Side-chain swaps in a nanobody facing an aryl-sulfate sulfotransferase

The target was an aryl-sulfate sulfotransferase from an Acetobacteraceae bacterium, and the sequence studied may be only one domain of it. Its binding site posed a mixed chemical problem. A greasy, partly aromatic patch lay beside a cluster of arginines, with several glutamates close by. A binder therefore had to bury nonpolar side chains in one region and place polar or acidic groups in the other, without bringing like charges together. The binder was a nanobody, a single antibody domain that makes contact through three variable loops and, here, through part of its framework. Both chains are numbered sequentially from their first residue.

Target sequence: MPFSKKKGGNASHLQKRSLSISGHATSIALEKEFWDILESAAQRKKIALSKFISNIDSHQREGRPLTSTLRLKALEEAFLSANKHTSLGKYES

Starting nanobody: QVKLEESGGGLVQAGGSLRLSCAASGRTFSDYIMGWFRQTPGKERELVAAISWDGSRTHYADSVKGRFTISRDNAKSTVYLQMNSLKPEDTAVYYCAAFSDGSDYDYWGPGTQVTVSS

Backbone model:
């Protein structure tokens, strides 16, 4: 089994933020693009970023790093945003 | 469990093109969102492009939109990055990565060097 997998990535090259998650100050490190996507998604849902992340954390699988869950969620949001952008002319009634 | 191996990196002059490949082995490739990332020494790792598990959706960093194209061939368990109109600032180690809700881990390749000379 290859050991090139990385759990949550290397924090030394990432943007670190401290957020209150379920009453605990939690330090999270992600690539800048993922922060941008998560912020945009939270804005579209009209909730604070910390609330958005708390919701994700509360529904994530036990034992999975929060950073891995956040990267996956950010990618899913980016795909929806790209589809929304490209389909504005197609789906408007 | 997925093993990823990038290939296709090298030296190219500005304005040139390269095509990177990332071969996946192990569990079902079609369960994974695939991404390309890059990192230069002393700088943050950045997302370059991502593609959904069935290939129907893509995302690109603003710095590469219109120049790079991500694609996948699930029958060959391979994801590609076509890089056109290369600039010196595209010089980096490029990493392939795989993400799935069904896995506790993100999987990353060892990386391939791309060097763009002026």
């Amino acid at each position: 089994m290859p050991f090139s997998k990385k759990k949550g990535g290397n924090a030394s090259h990432l943007q670190k933020r401290s957020l209150s998650i379920s009453g605990h100050a939690t330090s999270i490190a992600l690539e800048k693009e993922f922060w941008d996507i998560l912020e945009s998604a939270a804005q579209r849902k009209k909730i604070a970023l910390s609330k958005f992340i708390s919701n994700i954390d509360s529904h994530q699988r036990e034992g999975r790093p929060l950073t891995s869950t956040l990267r996956l969620k950010a990618l899913e949001e980016a795909f929806l945003s790209a589809n929304k952008h490209t389909s504005l002319g197609k789906y408007e009634s | 469990q997925v093993k990823l191996e990038e290939s296709g990196g090298g030296l190219v002059q500005a304005g040139g093109s390269l095509r990177l490949s990332c071969a996946a082995s192990g569990r079902t490739f079609s369960d994974y969102i695939m991404g390309w990332f890059r990192q230069t020494p002393g700088k943050e790792r950045e997302l370059v492009a991502a593609i959904s598990w069935d290939g129907s959706r893509t995302h690109y960093a603003d710095s590469v939109k219109g120049r790079f194209t991500i694609s996948r061939d699930n029958a060959k368990s391979t994801v590609y990055l076509q890089m056109n109109s290369l600039k010196p600032e595209d010089t980096a180690v490029y990493y392939c990565a795989a993400f799935s809700d069904g896995s506790d881990y993100d999987y990353w390749g060892p990386g391939t060097q791309v060097t763009v000379s002026s």

On the target, F79 and L75 formed the core of the greasy patch, with F34 and L72 nearby, while R61, R64 and R71 supplied the positive charge. In the starting design, I33 of the first loop and A50, S52, R57 and H59 of the second gathered around F79. The third loop, from F99 to Y107, ran along the arginines: D101 formed a salt bridge with R64, D104 with R61 and D106 with R71. Framework residues Q39, R45 and L47 reached H13, E31, E33 and F34 of the target. Structures and binding changes alike came from computational models that scored predicted interfaces; nothing was measured, and whether any of these designs binds is unknown.

The first mutant carried S100V, in the third loop, and the swap was predicted to be unfavorable for binding. The backbone of residue 100 hydrogen-bonded to target R64 before and after, so that contact does not explain the drop. The losses lay elsewhere: the hydrogen bond from Q39 to H13, and those from the backbones of D101 and S103 to R61. Valine is larger than serine and nonpolar, and it may have disturbed its neighbors in this polar stretch. The starting design remained the current lead.

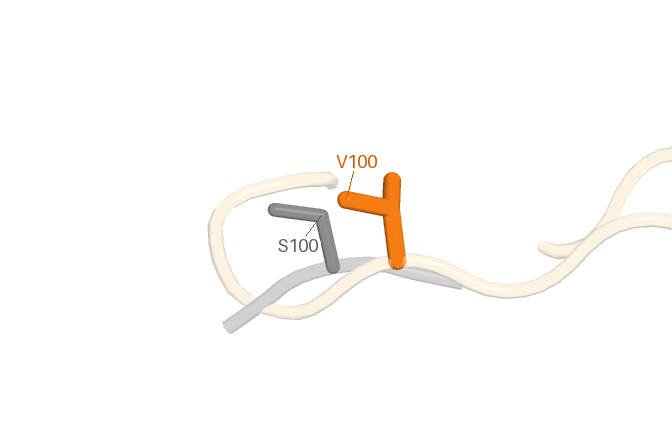
Close-up of S100V, with the old side chain in gray and the new one in orange; no target residue, which would be blue, is close enough to be drawn. Dashes in these pictures mark polar contacts in a single prediction; the text follows the consensus of the predictions, so the two can differ.

The second mutant combined I33V in the first loop with S52Y in the second. In the presence of I33V/S52Y, predicted binding to the target appeared diminished. I33 had packed against L75 and F79; V33 kept F79 but exchanged L75 for L72. Y52 still packed on F79, as the serine had. Elsewhere, L47 lost its packing on F34 and D106 its hydrogen bond to S68, while E44 gained one to Q15. Valine is smaller than isoleucine and may have filled the greasy patch less well, but the pair does not show which swap did the harm. The lead was unchanged.

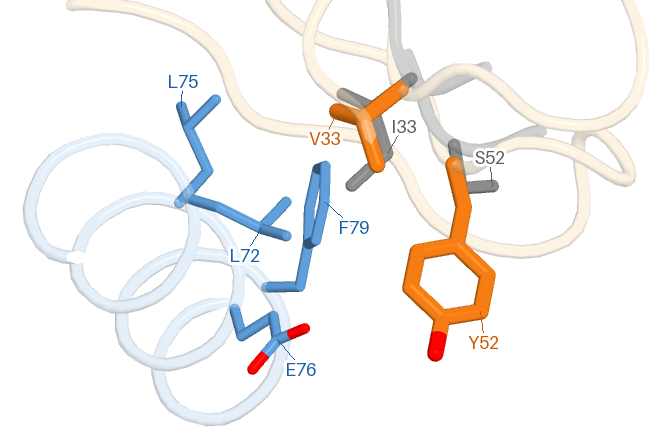
Close-up of I33V/S52Y with target residues L72, L75, E76 and F79.

The third mutant carried D101H, in the middle of the third loop. Following D101H, predicted binding to the target was enhanced. The aspartate had formed a salt bridge with R64, packed on L72 and hydrogen-bonded to R61 through its backbone. The histidine gave up the salt bridge, but kept the other two contacts, added a backbone hydrogen bond to R64 and formed a hydrogen bond to E76. A likely reason is charge: an aspartate is repelled by a glutamate such as E76, whereas a histidine can pair with it. D101H was carried forward as the current lead.

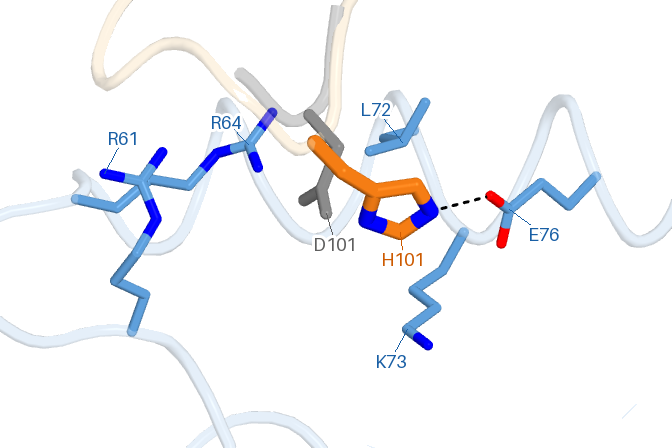
Close-up of D101H with target residues R61, R64, L72, K73 and E76.

I33L returned to the first loop, this time as a single swap. Its affinity annotation was a predicted decline from the current lead. Leucine, like valine in the earlier pair, packed on L72 and F79 and no longer on L75. Leucine and isoleucine are equal in size and similarly greasy, differing only in where they branch, so side-chain shape probably mattered here as well as bulk. I33 was retained.

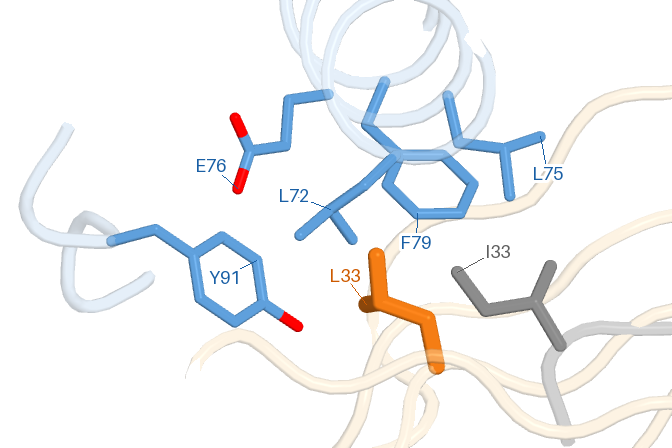
Close-up of I33L with target residues L72, L75, E76, F79 and Y91.

I51V, at the start of the second loop, was predicted to be neutral for binding. Isoleucine and valine alike only grazed F79, so trimming a single carbon here removed little. The model also showed E44 of the framework gaining a hydrogen bond and packing contact with Q15, yet neither registered as a benefit. The lead stayed as it was.

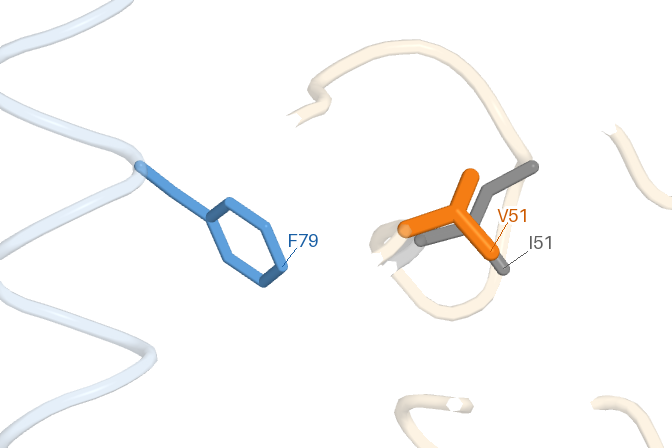
Close-up of I51V with target residue F79.

The next mutant joined A50F and T58L, both in or beside the second loop. In the presence of A50F/T58L, predicted binding appeared severely diminished. On paper the phenylalanine made more contact than the alanine, packing on F34 and L75 as well as F79. L58 brushed F79 and A82 just as the threonine had. The hydrogen bond from H59 to E33 disappeared, and R45 no longer sat close to R71, a separation of like charges that should not have hurt. Phenylalanine is far bulkier than alanine, and crowding at position 50 is a plausible cause, though T58L could not be excluded. The lead was kept.

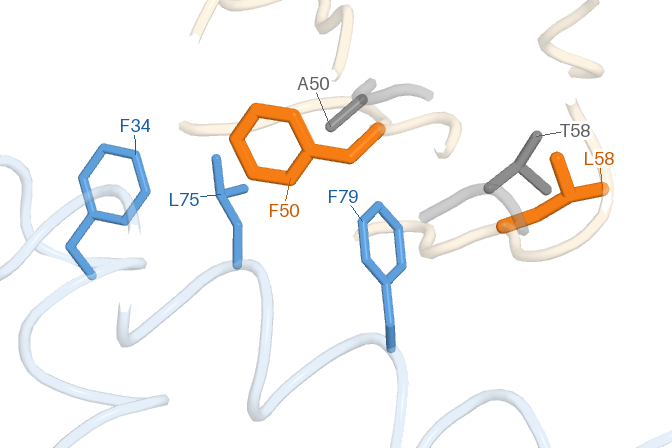
Close-up of A50F/T58L with target residues F34, L75 and F79.

G102T/D104I altered two positions in the third loop. Following this pair, predicted binding was essentially unaltered. The result is notable because D104 had formed a salt bridge with R61, and isoleucine cannot carry that charge; I104 packed on R64 instead. G102 had only skimmed R61, and T102 made no lasting contact. Backbone hydrogen bonds from H101 to R64 and from S103 to R61 were also lost. The new packing may have offset these losses, but the contacts do not settle it. The mutant did not replace the lead.

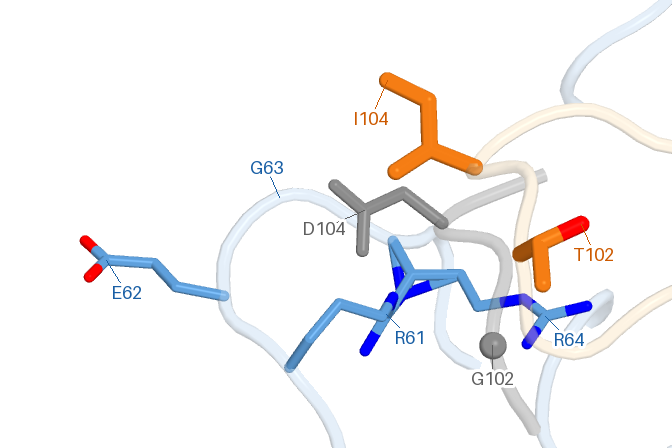
Close-up of G102T/D104I with target residues R61, E62, G63 and R64.

S100V/D106Y placed two swaps at either end of the third loop's contact with the arginines. Its affinity annotation was a large predicted decline from the current lead. In the lead, D106 packed on S68 and formed a salt bridge with R71, while the backbone of S100 hydrogen-bonded to R64. The model could not place the mutant with confidence, so its new contacts cannot be read. Tyrosine carries no negative charge to answer R71, which may account for much of the loss, although S100V had also scored poorly by itself. The lead was retained.

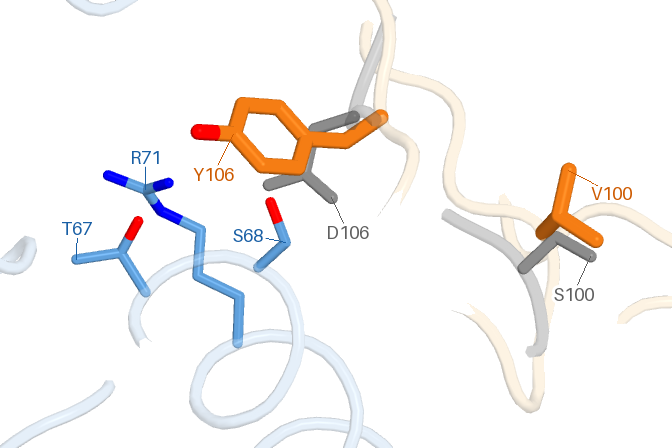
Close-up of S100V/D106Y, laid onto the earlier design's pose, with target residues T67, S68 and R71.

S100K/D106Y kept the tyrosine and put a lysine at position 100. The combination was predicted to be strongly unfavorable for binding. Again the modelled complex was too uncertain to give reliable contacts, and again the salt bridge from D106 to R71 had no acidic partner to sustain it. The lysine also brought positive charge into a region already rich in arginine. Either change could have contributed, and the pair does not separate them. The lead was unchanged.

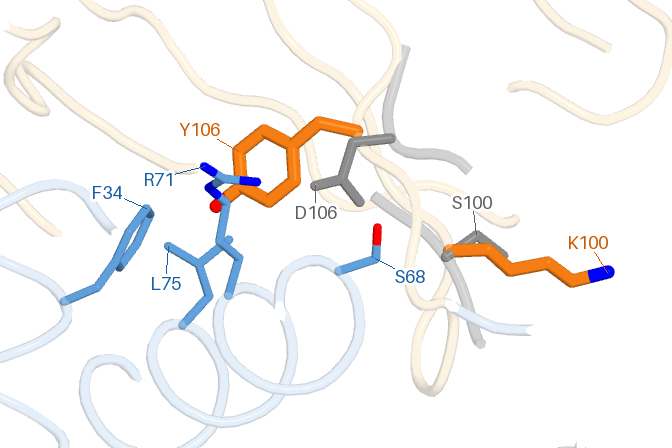
Close-up of S100K/D106Y, laid onto the earlier design's pose, with target residues F34, S68, R71 and L75.

G102K/Y105G changed two more residues of the third loop. In the presence of G102K/Y105G, predicted binding to the target appeared enhanced. The contacts do little to explain it. K102 touched R61 and R64 only lightly, where the glycine had lightly touched R61, and a lysine beside arginines is not an obvious gain. Y105 had made only slight contact with S68, and G105 did the same. The credit belongs to the pair, since neither swap was modelled alone. Both were carried forward, joining D101H in the new lead.

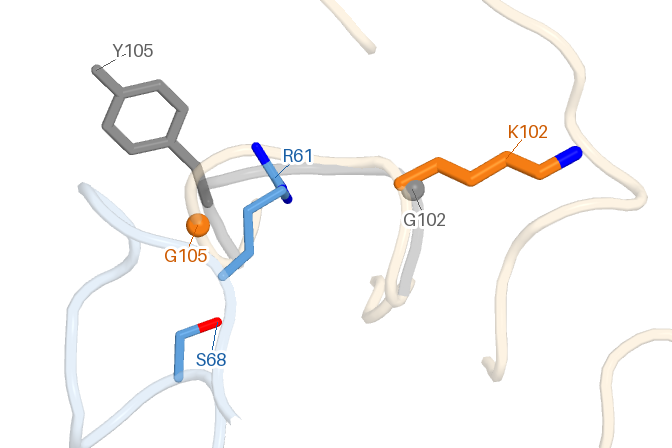
Close-up of G102K/Y105G with target residues R61 and S68.

S100K was then examined by itself. Following S100K, predicted binding to the target was reduced. As with valine at this position, the backbone hydrogen bond to R64 survived. What disappeared was on the framework side, where Q39 no longer packed on H13 and R45 lost its backbone-to-backbone hydrogen bond with the same residue. Lysine and valine differ in charge but are both larger than serine, so limited room at position 100 is the simpler inference. S100 stayed in the lead.

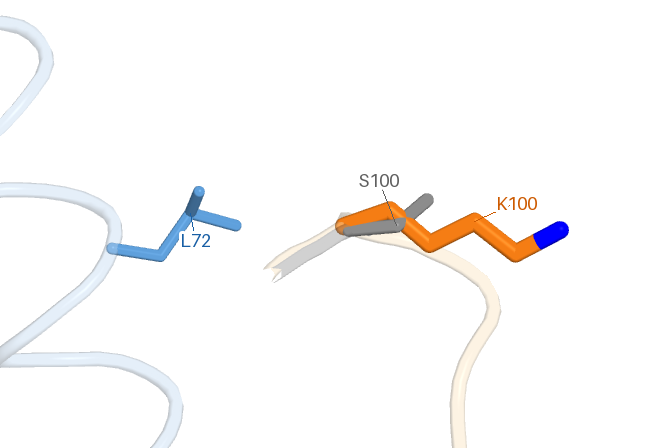
Close-up of S100K, with the old binder laid onto the new pose, and target residue L72.

T58S/D106I paired a swap beside the second loop with one in the third. The affinity annotation was a large predicted decline from the current lead. T58 had made only glancing contact with F79 and A82. D106 had done far more, hydrogen-bonding to S68, packing on it and forming the salt bridge with R71. No trustworthy arrangement emerged for the mutant. Isoleucine is uncharged and cannot replace the aspartate's pairing with R71, which makes D106I the likelier cause, though not a proven one. The lead was kept.

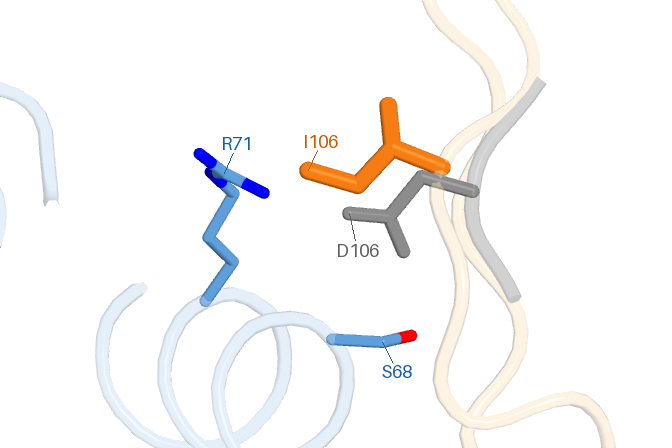
Close-up of D106I from the T58S/D106I mutant, laid onto the earlier design's pose, with target residues S68 and R71.

T28G/S52N touched the first and second loops. The pair was predicted to be neutral for binding. Residue 28 made no lasting contact with the target as threonine or as glycine. At position 52, asparagine packed on F79 just as serine had; both are small and polar, which fits the absence of change. The lead did not move.

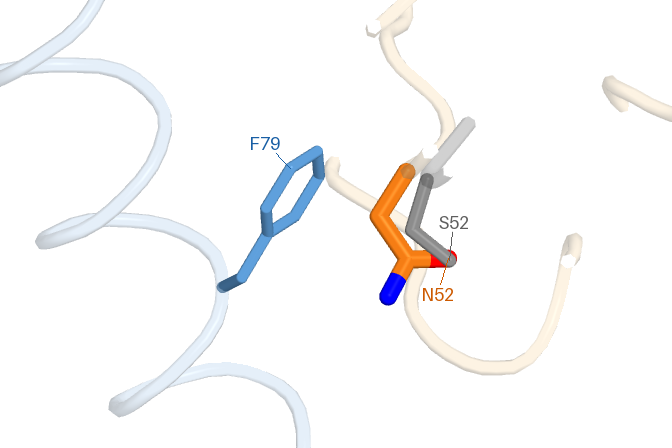
Close-up of S52N from the T28G/S52N mutant, with target residue F79.

M34I lay in the first loop, next to the important I33. In the presence of M34I, predicted binding appeared unaffected. Neither the methionine nor the isoleucine held any steady contact with the target, and the swap exchanged one nonpolar side chain for another. The lead kept its methionine.

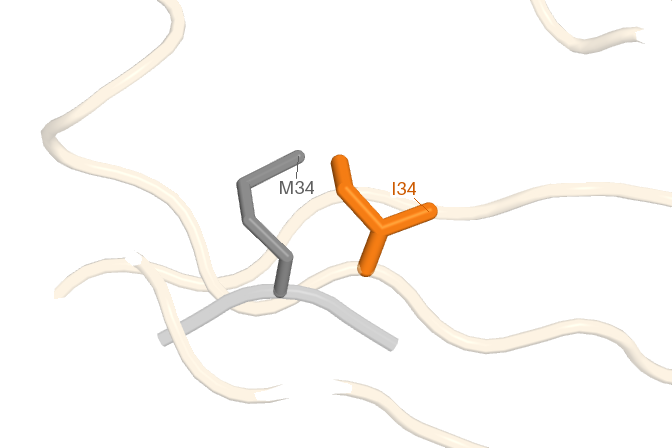
Close-up of M34I; no target residue is close enough to be drawn.

A50F appeared again, now without a partner. Following A50F, predicted binding to the target was greatly reduced. F50 packed on L75, A78 and F79, against F79 alone for the alanine, while H59 lost its packing on F79. The phenylalanine thus proved sufficient for a large predicted loss, whatever T58L had added in the earlier pair. More contact did not mean a better score, and the likeliest reason is that so large a ring crowded the surface around F79. A50 was retained.

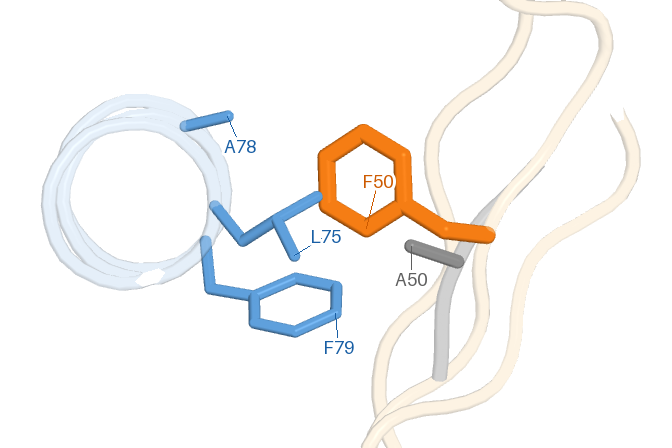
Close-up of A50F with target residues L75, A78 and F79.

S100V was repeated on the newer background. Its affinity annotation was a predicted decline from the current lead, as it had been on the starting design. The backbone hydrogen bond to R64 persisted, but the whole binder shifted on the target. D106 gained a backbone hydrogen bond to S68, while Q39 and R45 lost the same contacts with H13 that S100K had cost. A larger side chain than serine again seemed poorly accommodated. The lead was unchanged.

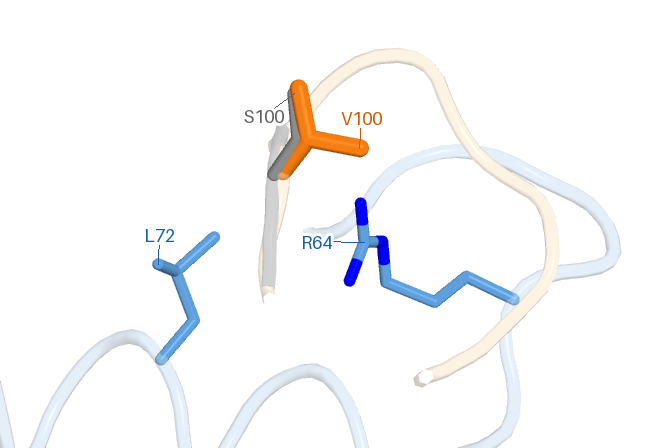
Close-up of S100V on the newer background, with target residues R64 and L72.

S103N/D106V altered two third-loop residues that both faced the target's polar side. The pair was predicted to be strongly unfavorable for binding. S103 had hydrogen-bonded through its backbone to R61 and R64, and D106 had held S68 and R71. The mutant's pose was too uncertain to show what replaced them. Valine, like tyrosine and isoleucine before it, lacks the charge needed to pair with R71, but a contribution from S103N remains possible. The lead was retained.

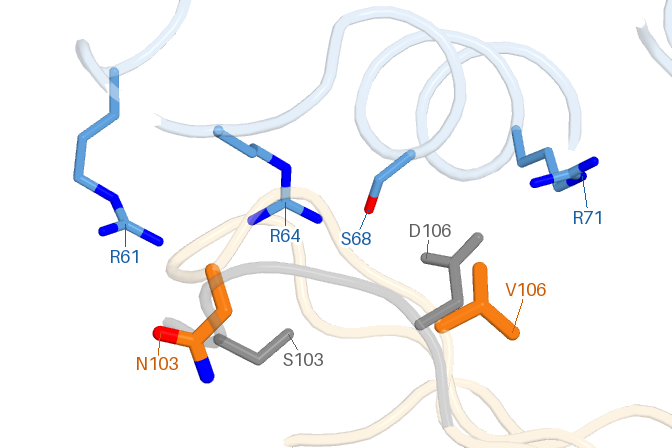
Close-up of S103N/D106V, laid onto the earlier design's pose, with target residues R61, R64, S68 and R71.

S52N was modelled without T28G. In the presence of S52N, predicted binding to the target appeared unaffected. The asparagine packed on F79 as the serine had, so the two small polar residues seemed interchangeable here. The lead kept its serine.

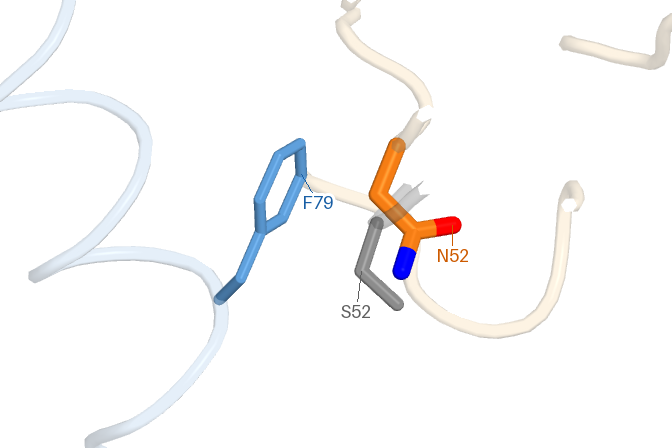
Close-up of S52N with target residue F79.

R57Y/G105S joined a second-loop swap to one in the third. Following R57Y/G105S, predicted binding was greatly reduced. Y57 packed on F79, N83 and L88, where the arginine had packed on F79 alone, and S105 grazed S68 much as the glycine had. Even so, the binder shifted, F37 lost its packing on E31, and H101 lost its backbone hydrogen bond to R64. The added aromatic contact evidently did not compensate, and the pair leaves open which swap caused the shift. The lead stood.

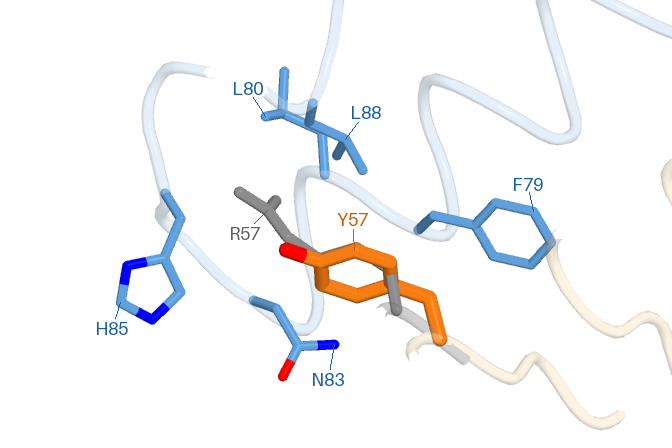
Close-up of R57Y from the R57Y/G105S mutant, with target residues F79, L80, N83, H85 and L88.

The best design overall was therefore the starting nanobody with D101H, G102K and Y105G, predicted to bind far better than the start.

Final design: QVKLEESGGGLVQAGGSLRLSCAASGRTFSDYIMGWFRQTPGKERELVAAISWDGSRTHYADSVKGRFTISRDNAKSTVYLQMNSLKPEDTAVYYCAAFSHKSDGDYWGPGTQVTVSS

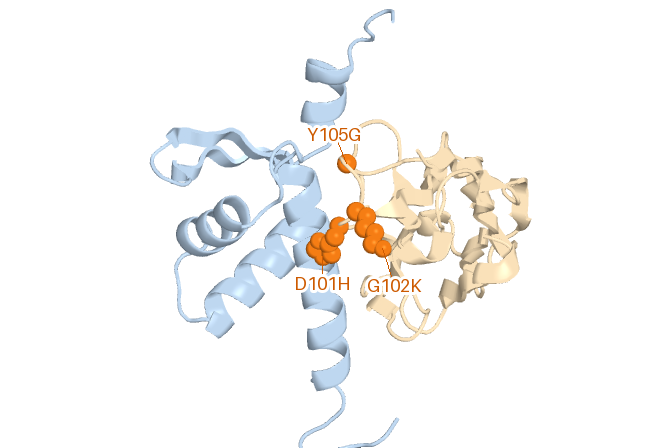
The whole final complex, with the target in pale blue, the binder in pale orange and the side chains that differ from the start as orange spheres.

Taken together, the predictions favor a binder that meets the greasy patch with compact, well-shaped side chains. At position 33, isoleucine against L75 and F79 was preferred to leucine, and probably to valine, which was seen only alongside S52Y. Position 50 wants something as small as alanine, since phenylalanine gave a large predicted loss both times despite its extra packing. Position 52 accepts serine or asparagine, and position 51 tolerates isoleucine or valine.

Along the arginines, the predictions favor a small serine at position 100, where valine and lysine both did worse, and a histidine at position 101, close to E76. An acid at position 106 appears valuable opposite R71 and S68: every uncharged replacement coincided with a large predicted loss, though always beside another swap. The salt bridge from D104 to R61 looks less critical, with the caution that it was removed only together with G102T. Lysine at 102 and glycine at 105 are supported as a pair, for reasons the contacts do not reveal. Arginine at 57 is best left in place until R57Y is separated from G105S. Above all, the predictions advise against bulky side chains beside F79 and against giving up the negative charge that faces R71; extra contact alone was a poor guide.